# Side-chain replacements in a minibinder for a TlpA family reductase

The target is a TlpA family protein disulfide reductase from Sphingosinicella.

Target sequence: MGLVLAGCDRQNAAAPQGDVANAAAPVAGNETAEDYPTGVLDRSHAGTRAPDEAFAGPDGQPVRLADFRGHPLLVNMWATWCGPCVIELPSLDALAGQTHPNGLKVIAVSQDTGGHDQVTGFLASHNVRNLAAYQDNQMQAMTSLHLDTLPTTILYDAEGREVWRMTGRAEWDSERVANLLREADAR

Starting binder sequence: SNNFYHVVRVFEDGEVVLEIEIDGNRIKAYDIEDGRRDEYELRSRRDIERELRKFPEDTDVEIETFHNGDSLTNKPTARQFKKMLRLMPGLPN

This is the structural model for those sequences.
Amino acid sequence: MGLVLAGCDRQNAAAPQGDVANAAAPVAGNETAEDYPTGVLDRSHAGTRAPDEAFAGPDGQPVRLADFRGHPLLVNMWATWCGPCVIELPSLDALAGQTHPNGLKVIAVSQDTGGHDQVTGFLASHNVRNLAAYQDNQMQAMTSLHLDTLPTTILYDAEGREVWRMTGRAEWDSERVANLLREADAR
Amino acid sequence: SNNFYHVVRVFEDGEVVLEIEIDGNRIKAYDIEDGRRDEYELRSRRDIERELRKFPEDTDVEIETFHNGDSLTNKPTARQFKKMLRLMPGLPN
């Protein structure tokens, strides 16, 4: 067991439920992006239709990927228990906050089975300001998309057809990703 | 050091009968009967899944995840937890 220091990384300052009250649980050292390899771009599913299953929207109301038709859509599948997912959240949030001339929508769909408020609170406590709390609390996307790991991020064109997927983390606000995102532009 | 720590609890009739501690790639399990905890080691994601297969798929499971002083709790069924296991990074297969 490594050293447990509640204040080891004060970027989570005053996270009241975990830092002091649960000091018995270990607090690992600060993981960085270098601890998780960058993701692999996979184009082998190009043209595949987005799944139809509903998941919870930010207000708890049902939402489907088809509701985003008319816009290119970047769908990030993540969970609070997934280390590389959490590490990439800042760059994904920055991407979501950008103006996208092609109308790109960026959503992050949690695979957590806990309460919806738990996902909302997690995003807030991690200073995620632009990504809303979508949640697939029955983990149906993993079955329909045959996901083998998290994070997995899928780019759909405006007609709801897959352009590519990224298996693993990425720096979502980079120029490399900006170039990849243009692949969903209408032709 | 371990950057994520998980405690998995499997319930029968409202009582914890199996607890699994996941500390990076180090996995410890405890059979619990009448307050006694019999410790053994698991080596892989597949071993954890094999333990969960001993229970009905609708069995209540609790997973408490600790990272950077935060903790969150997920309450999947055994079926859903097996799906979580397949996606959880950093575990040997």
């Amino acid at each position: 067991m490594g050293l447990v220091l509640a204040g080891c990384d004060r970027q989570n300052a005053a996270a009241p439920q975990g830092d002091v009250a649960n000091a018995a649980a270990p607090v690992a050292g600060n993981e960085t992006a270098e601890d998780y390899p960058t993701g692999v771009l996979d184009r082998s599913h190009a043209g595949t239709r987005a799944p139809d299953e509903a998941f919870a929207g930010p207000d708890g109301q049902p939402v489907r990927l088809a509701d985003f038709r008319g816009h290119p859509l970047l769908v990030n599948m993540w969970a609070t228990w997934c280390g590389p997912c959490v590490i990439e959240l800042p760059s994904l949030d920055a991407l979501a906050g950008q103006t996208h001339p092609n109308g790109l929508k960026v959503i992050a769909v949690s695979q957590d089975t806990g309460g919806h408020d738990q996902v909302t609170g997690f995003l807030a406590s991690h200073n995620v300001r632009n990504l809303a709390a979508y949640q697939d609390n029955q983990m149906q996307a993993m079955t329909s998309l045959h996901l083998d790991t998290l994070p997995t991020t899928i780019l759909y064109d405006a007609e709801g057809r897959e352009v590519w997927r990224m298996t693993g983390r990425a720096e979502w606000d980079s120029e490399r990703v900006a170039n990849l995102l243009r692949e969903a532009d209408a032709r | 050091s371990n950057n994520f720590y998980h405690v998995v609890r499997v319930f029968e009739d409202g009582e914890v009968v199996l607890e699994i501690e996941i500390d990076g790639n180090r996995i410890k399990a405890y059979d619990i009967e009448d307050g006694r905890r019999d410790e053994y080691e698991l080596r892989s994601r597949r071993d954890i899944e094999r333990e969960l297969r001993k229970f009905p798929e609708d069995t209540d499971v609790e997973i408490e995840t600790f990272h950077n002083g935060d903790s969150l709790t997920n309450k999947p069924t055994a079926r859903q937890f097996k799906k979580m296991l397949r996606l959880m990074p950093g575990l040997p297969n």

All structures and outcomes described here are computed predictions, and none is an experimental measurement.

## Alanine in place of Met84

The first candidate puts alanine in place of the binder's Met84, a helix 2 residue that rests against the target's Trp81 and Met139. Predicted binding is far weaker, and the starting design is kept. No reliable bound structure emerges, so lost hydrophobic packing in this sequence context is only a possible cause.

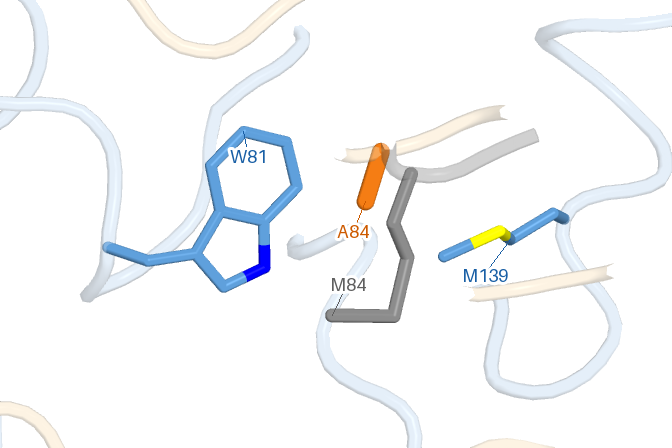
Alanine (orange) in place of binder Met84 (gray), with target Trp81 and Met139 in blue. Throughout, dashed lines are the polar contacts of just the one model drawn; the description keeps to bonds found in a majority of the models.

## Lysine in place of Leu87

Binder Leu87, also on helix 2, sits among the target's Trp81, Met142 and the loop from Leu147 to Leu150. With lysine in its place, predicted binding is weaker, so the replacement is dropped.

Lysine still touches Trp81 and Met142 and hydrogen-bonds to the Leu147 backbone, but the packing along the loop disappears. A charged tip probably suits this largely nonpolar patch poorly.

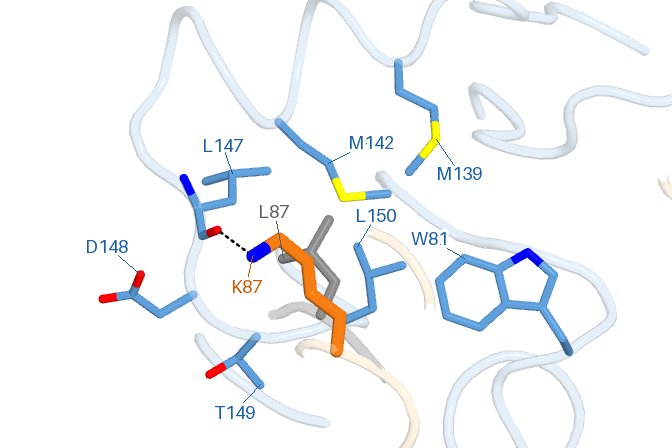
Lysine in place of Leu87, near target Trp81, Met142 and Leu147 to Leu150.

## Valine in place of Leu87

The same leucine, lying between the target's Trp81 and its Leu147 loop, now gives way to valine. Predicted binding is far stronger, making this the best design so far.

Valine gives up Trp81 but keeps Met142 and the loop, and its backbone forms a hydrogen bond with that of target Leu150. The binder shifts, and the backbones of its Asn3 and Phe4 bond to target Glu31. The shorter nonpolar side chain may let the helix settle closer to the loop.

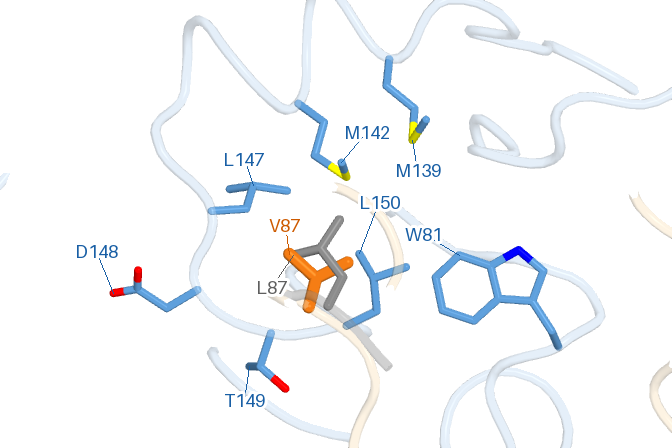
Valine in place of Leu87, near target Trp81, Met142 and Leu147 to Leu150.

## Methionine in place of Pro76

On binder strand 6, methionine takes the place of Pro76, which only grazes target Thr113. The candidate has stronger predicted binding and becomes the best design so far.

Methionine lies against Thr113. Nearby, the backbone of binder Lys75 hydrogen-bonds to that threonine, and binder Asn74 gains contacts with target Asp112 and Gly114. The benefit could come from the longer side chain, from releasing proline's constraint on the strand, or both.

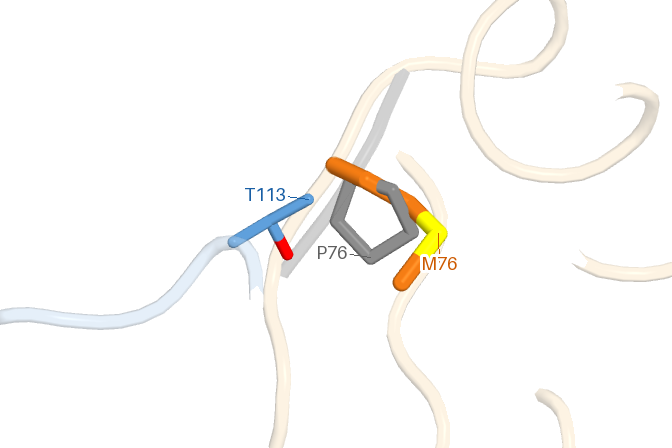
Methionine in place of Pro76 beside target Thr113, with the old binder overlaid on the new pose.

## Methionine in place of Glu19

Binder Glu19, on strand 2, has no lasting contact with the target. Methionine in its place leaves predicted binding about the same and is not kept. It does reach target Ala21 and Asn22, and binder strand 1 gains contacts nearby, while binder Leu72 leaves target Thr80. Contacts with this N-terminal stretch may be worth little, or the loss may offset them.

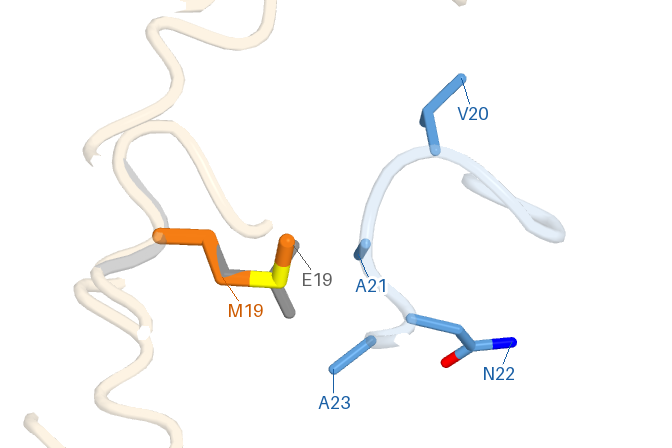
Methionine in place of Glu19 near target Val20 to Ala23, with the old binder overlaid on the new pose.

## Asparagine in place of Arg9, lysine in place of Asn74

This candidate has asparagine in place of Arg9, which makes no steady contact from strand 1, and lysine in place of Asn74. From strand 6, Asn74 hydrogen-bonds to target Asp112 and the backbones of Thr113 and Gly114. Together the replacements weaken predicted binding, and both are dropped.

Asn9 stays unengaged. Lys74 forms a salt bridge with Asp112 and a hydrogen bond to target Gln118, but loses the bonds to the target backbone, and binder Thr73 loses its own bond to Gln118. The salt bridge may be a poor trade for that network, though neither replacement is tested alone.

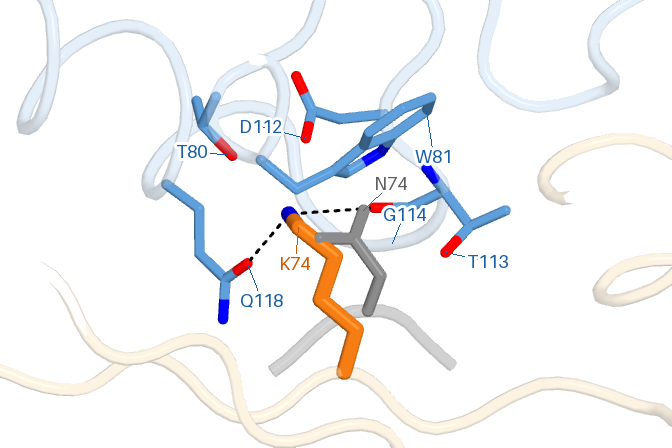
Lysine in place of Asn74, near target Asp112, Thr113, Gly114 and Gln118.

## Lysine in place of Glu15, leucine in place of Gln80

Lysine replaces binder Glu15, a strand 2 residue with no steady partner, and leucine replaces Gln80, which leans on target Met139 from helix 2. Predicted binding hardly changes, and neither is retained. Lys15 finds no partner either. Leu80 touches target Gln138 instead, while binder Met84 picks up Met139, possibly an even exchange.

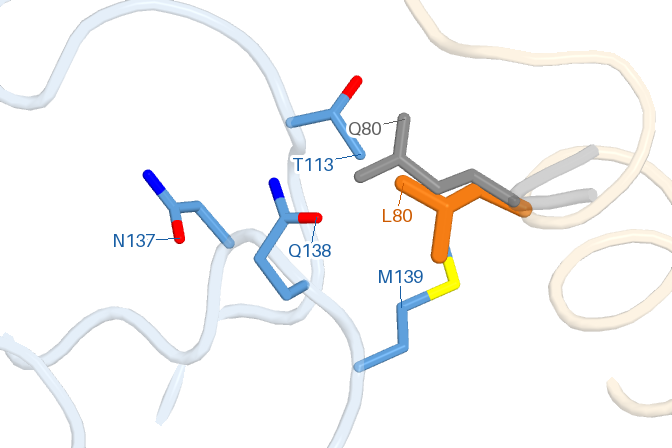
Leucine in place of Gln80, near target Thr113, Asn137, Gln138 and Met139.

## Glutamate in place of Arg37

Binder Arg37, on strand 4, makes no consistent target contact. With glutamate there, predicted binding is much as before, so arginine stays. Glutamate is equally unengaged, which probably explains why reversing the charge matters so little.

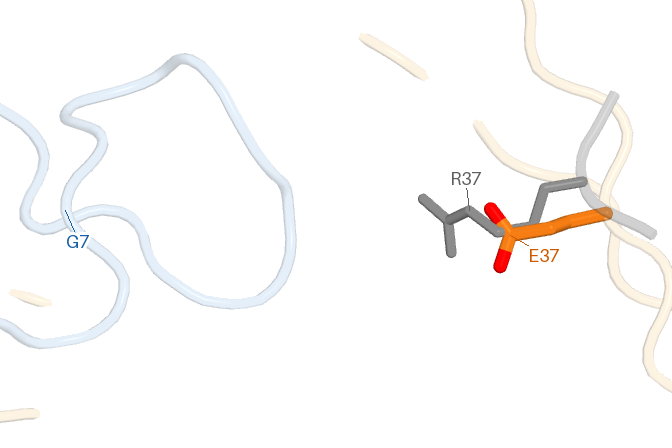
Glutamate in place of Arg37, with target Gly7.

## Arginine in place of Glu19, isoleucine in place of Glu21

Arginine and isoleucine replace binder Glu19 and Glu21 respectively, both on strand 2 and without stable target contacts. The pair leaves predicted binding essentially unchanged and is set aside. Neither new side chain holds on to the target, suggesting that charge here has little bearing on the interface.

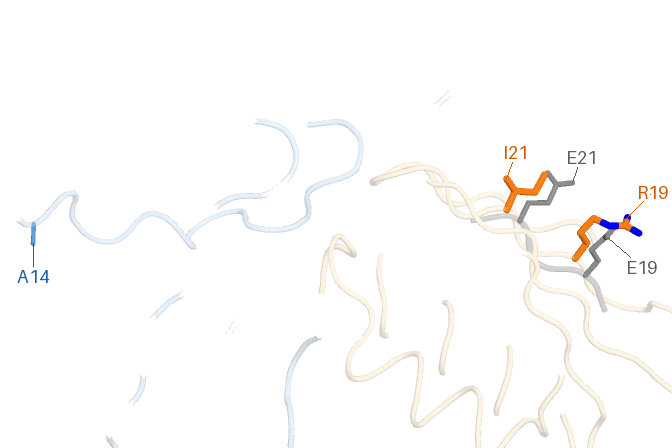
Arginine in place of Glu19 and isoleucine in place of Glu21, with target Ala14.

## Leucine in place of Lys28

Leucine goes in place of binder Lys28, which lies outside the interface on strand 3. Predicted binding stays level, and lysine remains. The leucine seems to have no target surface within reach to pack against.

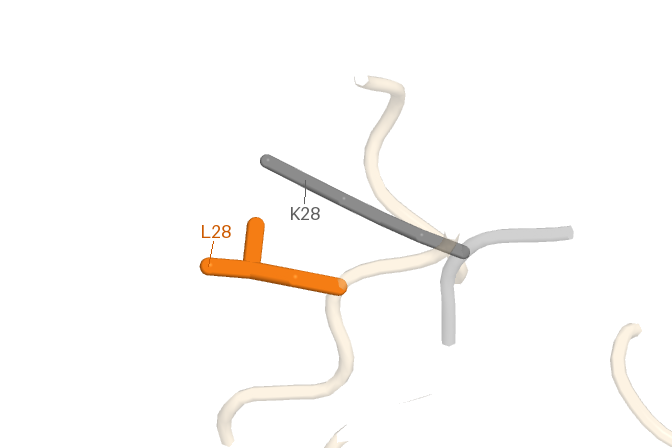
Leucine in place of Lys28, with no target residue close enough to draw.

## Glutamate in place of Asn74, asparagine in place of Val87

Glutamate replaces binder Asn74, the hydrogen-bonding partner of target Asp112 to Gly114, and asparagine replaces Val87, which fits against target Met142 and Leu147 to Leu150. Predicted binding is far weaker, and the candidate is discarded.

The binder cannot be placed with confidence, so its new contacts are unknown. Glutamate might repel Asp112, and asparagine might be too polar for valine's site, but their effects cannot be separated.

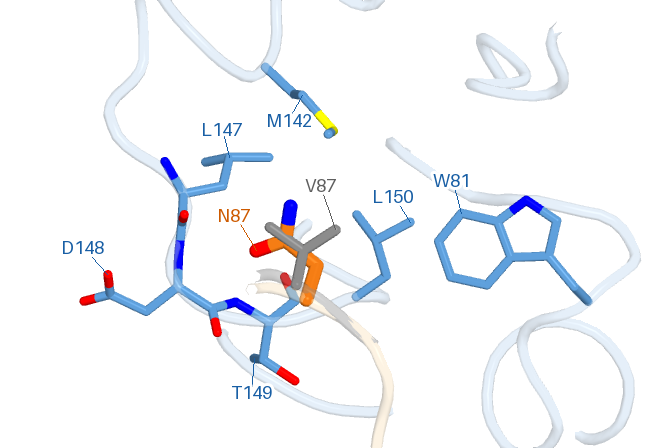
Asparagine in place of Val87, overlaid on the earlier pose near target Trp81, Met142 and Leu147 to Leu150.

## Tyrosine in place of Gln80, tryptophan in place of Val87

On helix 2, tyrosine replaces Gln80, which touches target Met139, and tryptophan replaces Val87, which nestles against the target's Leu147 loop. The result is far weaker predicted binding, so neither goes forward.

Tyr80 keeps Met139, but Trp87 touches only target Asp148 and loses the backbone bond to Leu150. Binder Thr65 and Met76 also part from target Trp81 and Thr113 respectively. The bulky indole probably pushes the helix away, although tyrosine may contribute.

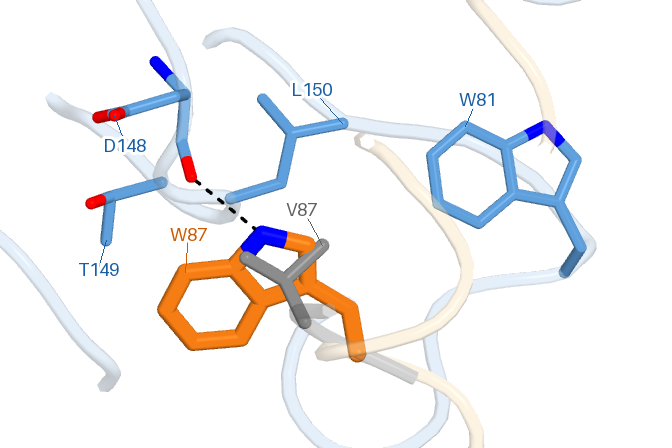
Tryptophan in place of Val87 near target Trp81 and Asp148 to Leu150, with the old binder overlaid on the new pose.

## Isoleucine in place of Glu21

Isoleucine in place of Glu21, a strand 2 residue with no steady target partner, now appears alone. There is little change in predicted binding, and it is not adopted. Isoleucine stays clear of the target, so its hydrophobic surface presumably goes unused.

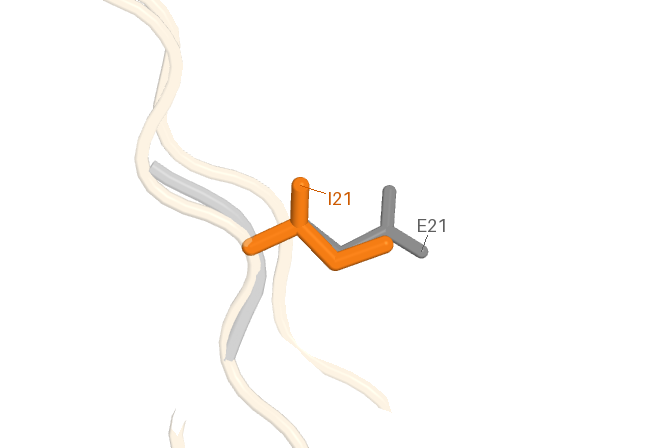
Isoleucine in place of Glu21, with the old binder overlaid on the new pose and no target residue close enough to draw.

## Asparagine in place of His6, alanine in place of Met84

Binder His6 on strand 1 and Met84 on helix 2 both touch target Trp81. This candidate puts asparagine and alanine in their respective places. Predicted binding is stronger, and both join the best design so far.

Asn6 keeps contact with Trp81 and adds a hydrogen bond to its backbone, while Ala84 touches Trp81 and target Met139. Binder Ile63 now reaches Trp81, and Asn74 bonds to target Thr80. Smaller side chains may let the tryptophan sit deeper.

Alanine alone greatly weakens the starting design's predicted binding, so its effect appears to depend on context. Asn6, Val87 or Met76 could make the difference, and neither new replacement can take sole credit.

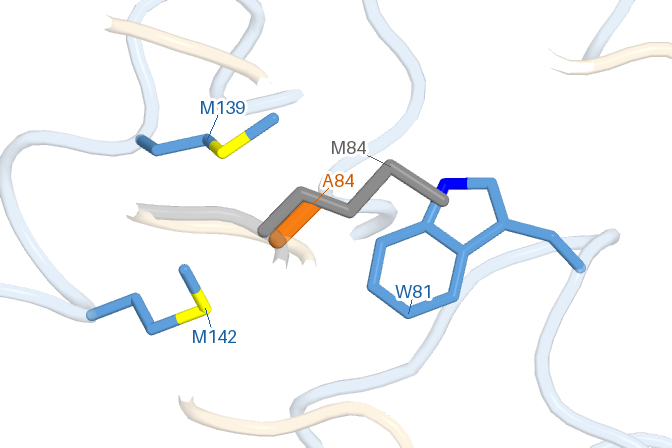
Alanine in place of Met84, near target Trp81, Met139 and Met142.

## Methionine in place of Phe4

From strand 1, binder Phe4 covers target Trp81, Cys82 and Gly83. Methionine in its place gives similar predicted binding, so phenylalanine stays. Methionine covers the same residues, suggesting that an aromatic ring is not essential. Elsewhere, binder His67 gains contacts with target Thr80, Val86 and Phe122, while Ala84 loses target Met139.

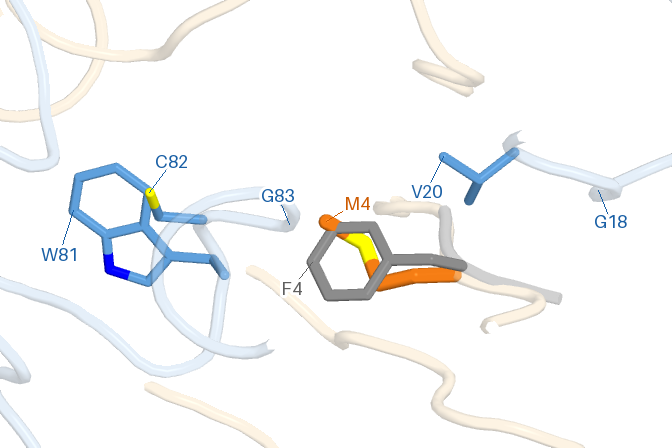
Methionine in place of Phe4 near target Trp81, Cys82 and Gly83, with the old binder overlaid on the new pose.

## Glutamine in place of Arg86

Glutamine replaces binder Arg86, which just brushes target Leu147 and Asp148 from helix 2. Predicted binding is about the same, and arginine is retained. Glutamine's contact is equally faint, so the positive charge probably contributes little despite the nearby aspartate.

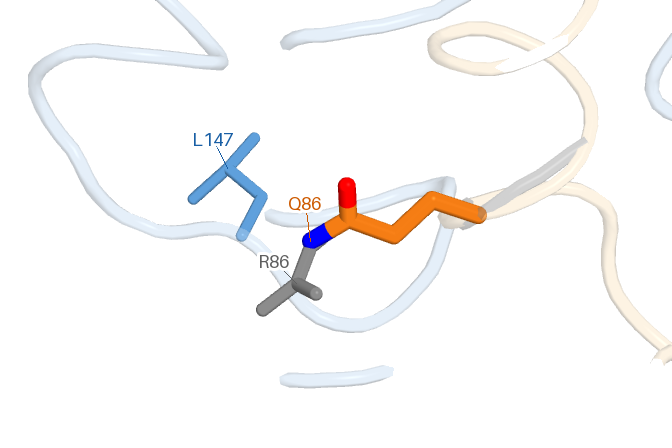
Glutamine in place of Arg86 near target Leu147, with the old binder overlaid on the new pose.

## Asn6, Met76, Ala84 and Val87 together

The best design overall is: SNNFYNVVRVFEDGEVVLEIEIDGNRIKAYDIEDGRRDEYELRSRRDIERELRKFPEDTDVEIETFHNGDSLTNKMTARQFKKALRVMPGLPN

It carries asparagine in place of His6, methionine in place of Pro76, alanine in place of Met84 and valine in place of Leu87. Its predicted binding is far stronger than the starting design's, and its interface is modelled with confidence.

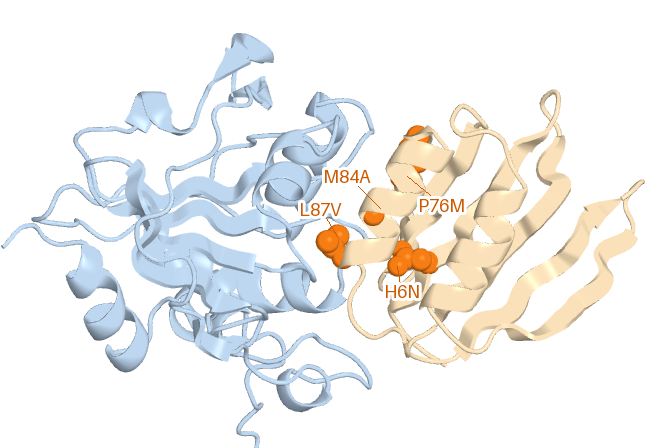
The whole final complex, with the target pale blue, the binder pale orange and the replaced side chains as orange spheres.

The predictions favor a binder that surrounds target Trp81, here with Phe4, Asn6, Ile63, Thr65, Ala84, Val87 and Met88. Position 4 accepts either phenylalanine or methionine. Position 87 does best with a compact nonpolar side chain and a backbone bond to target Leu150. Alanine at 84 is favored only in combination, with Asn6 and the earlier replacements present.

Along the target's Asp112 to Gly114 loop, the predictions favor a short, neutral hydrogen-bonding residue at binder position 74 and methionine over proline at 76. They argue against lysine at 87 and, on the evidence of paired replacements only, against bulky or polar residues there and either charge at 74. Replacements at binder positions 15, 19, 21, 28, 37 and 86 offer little predicted gain.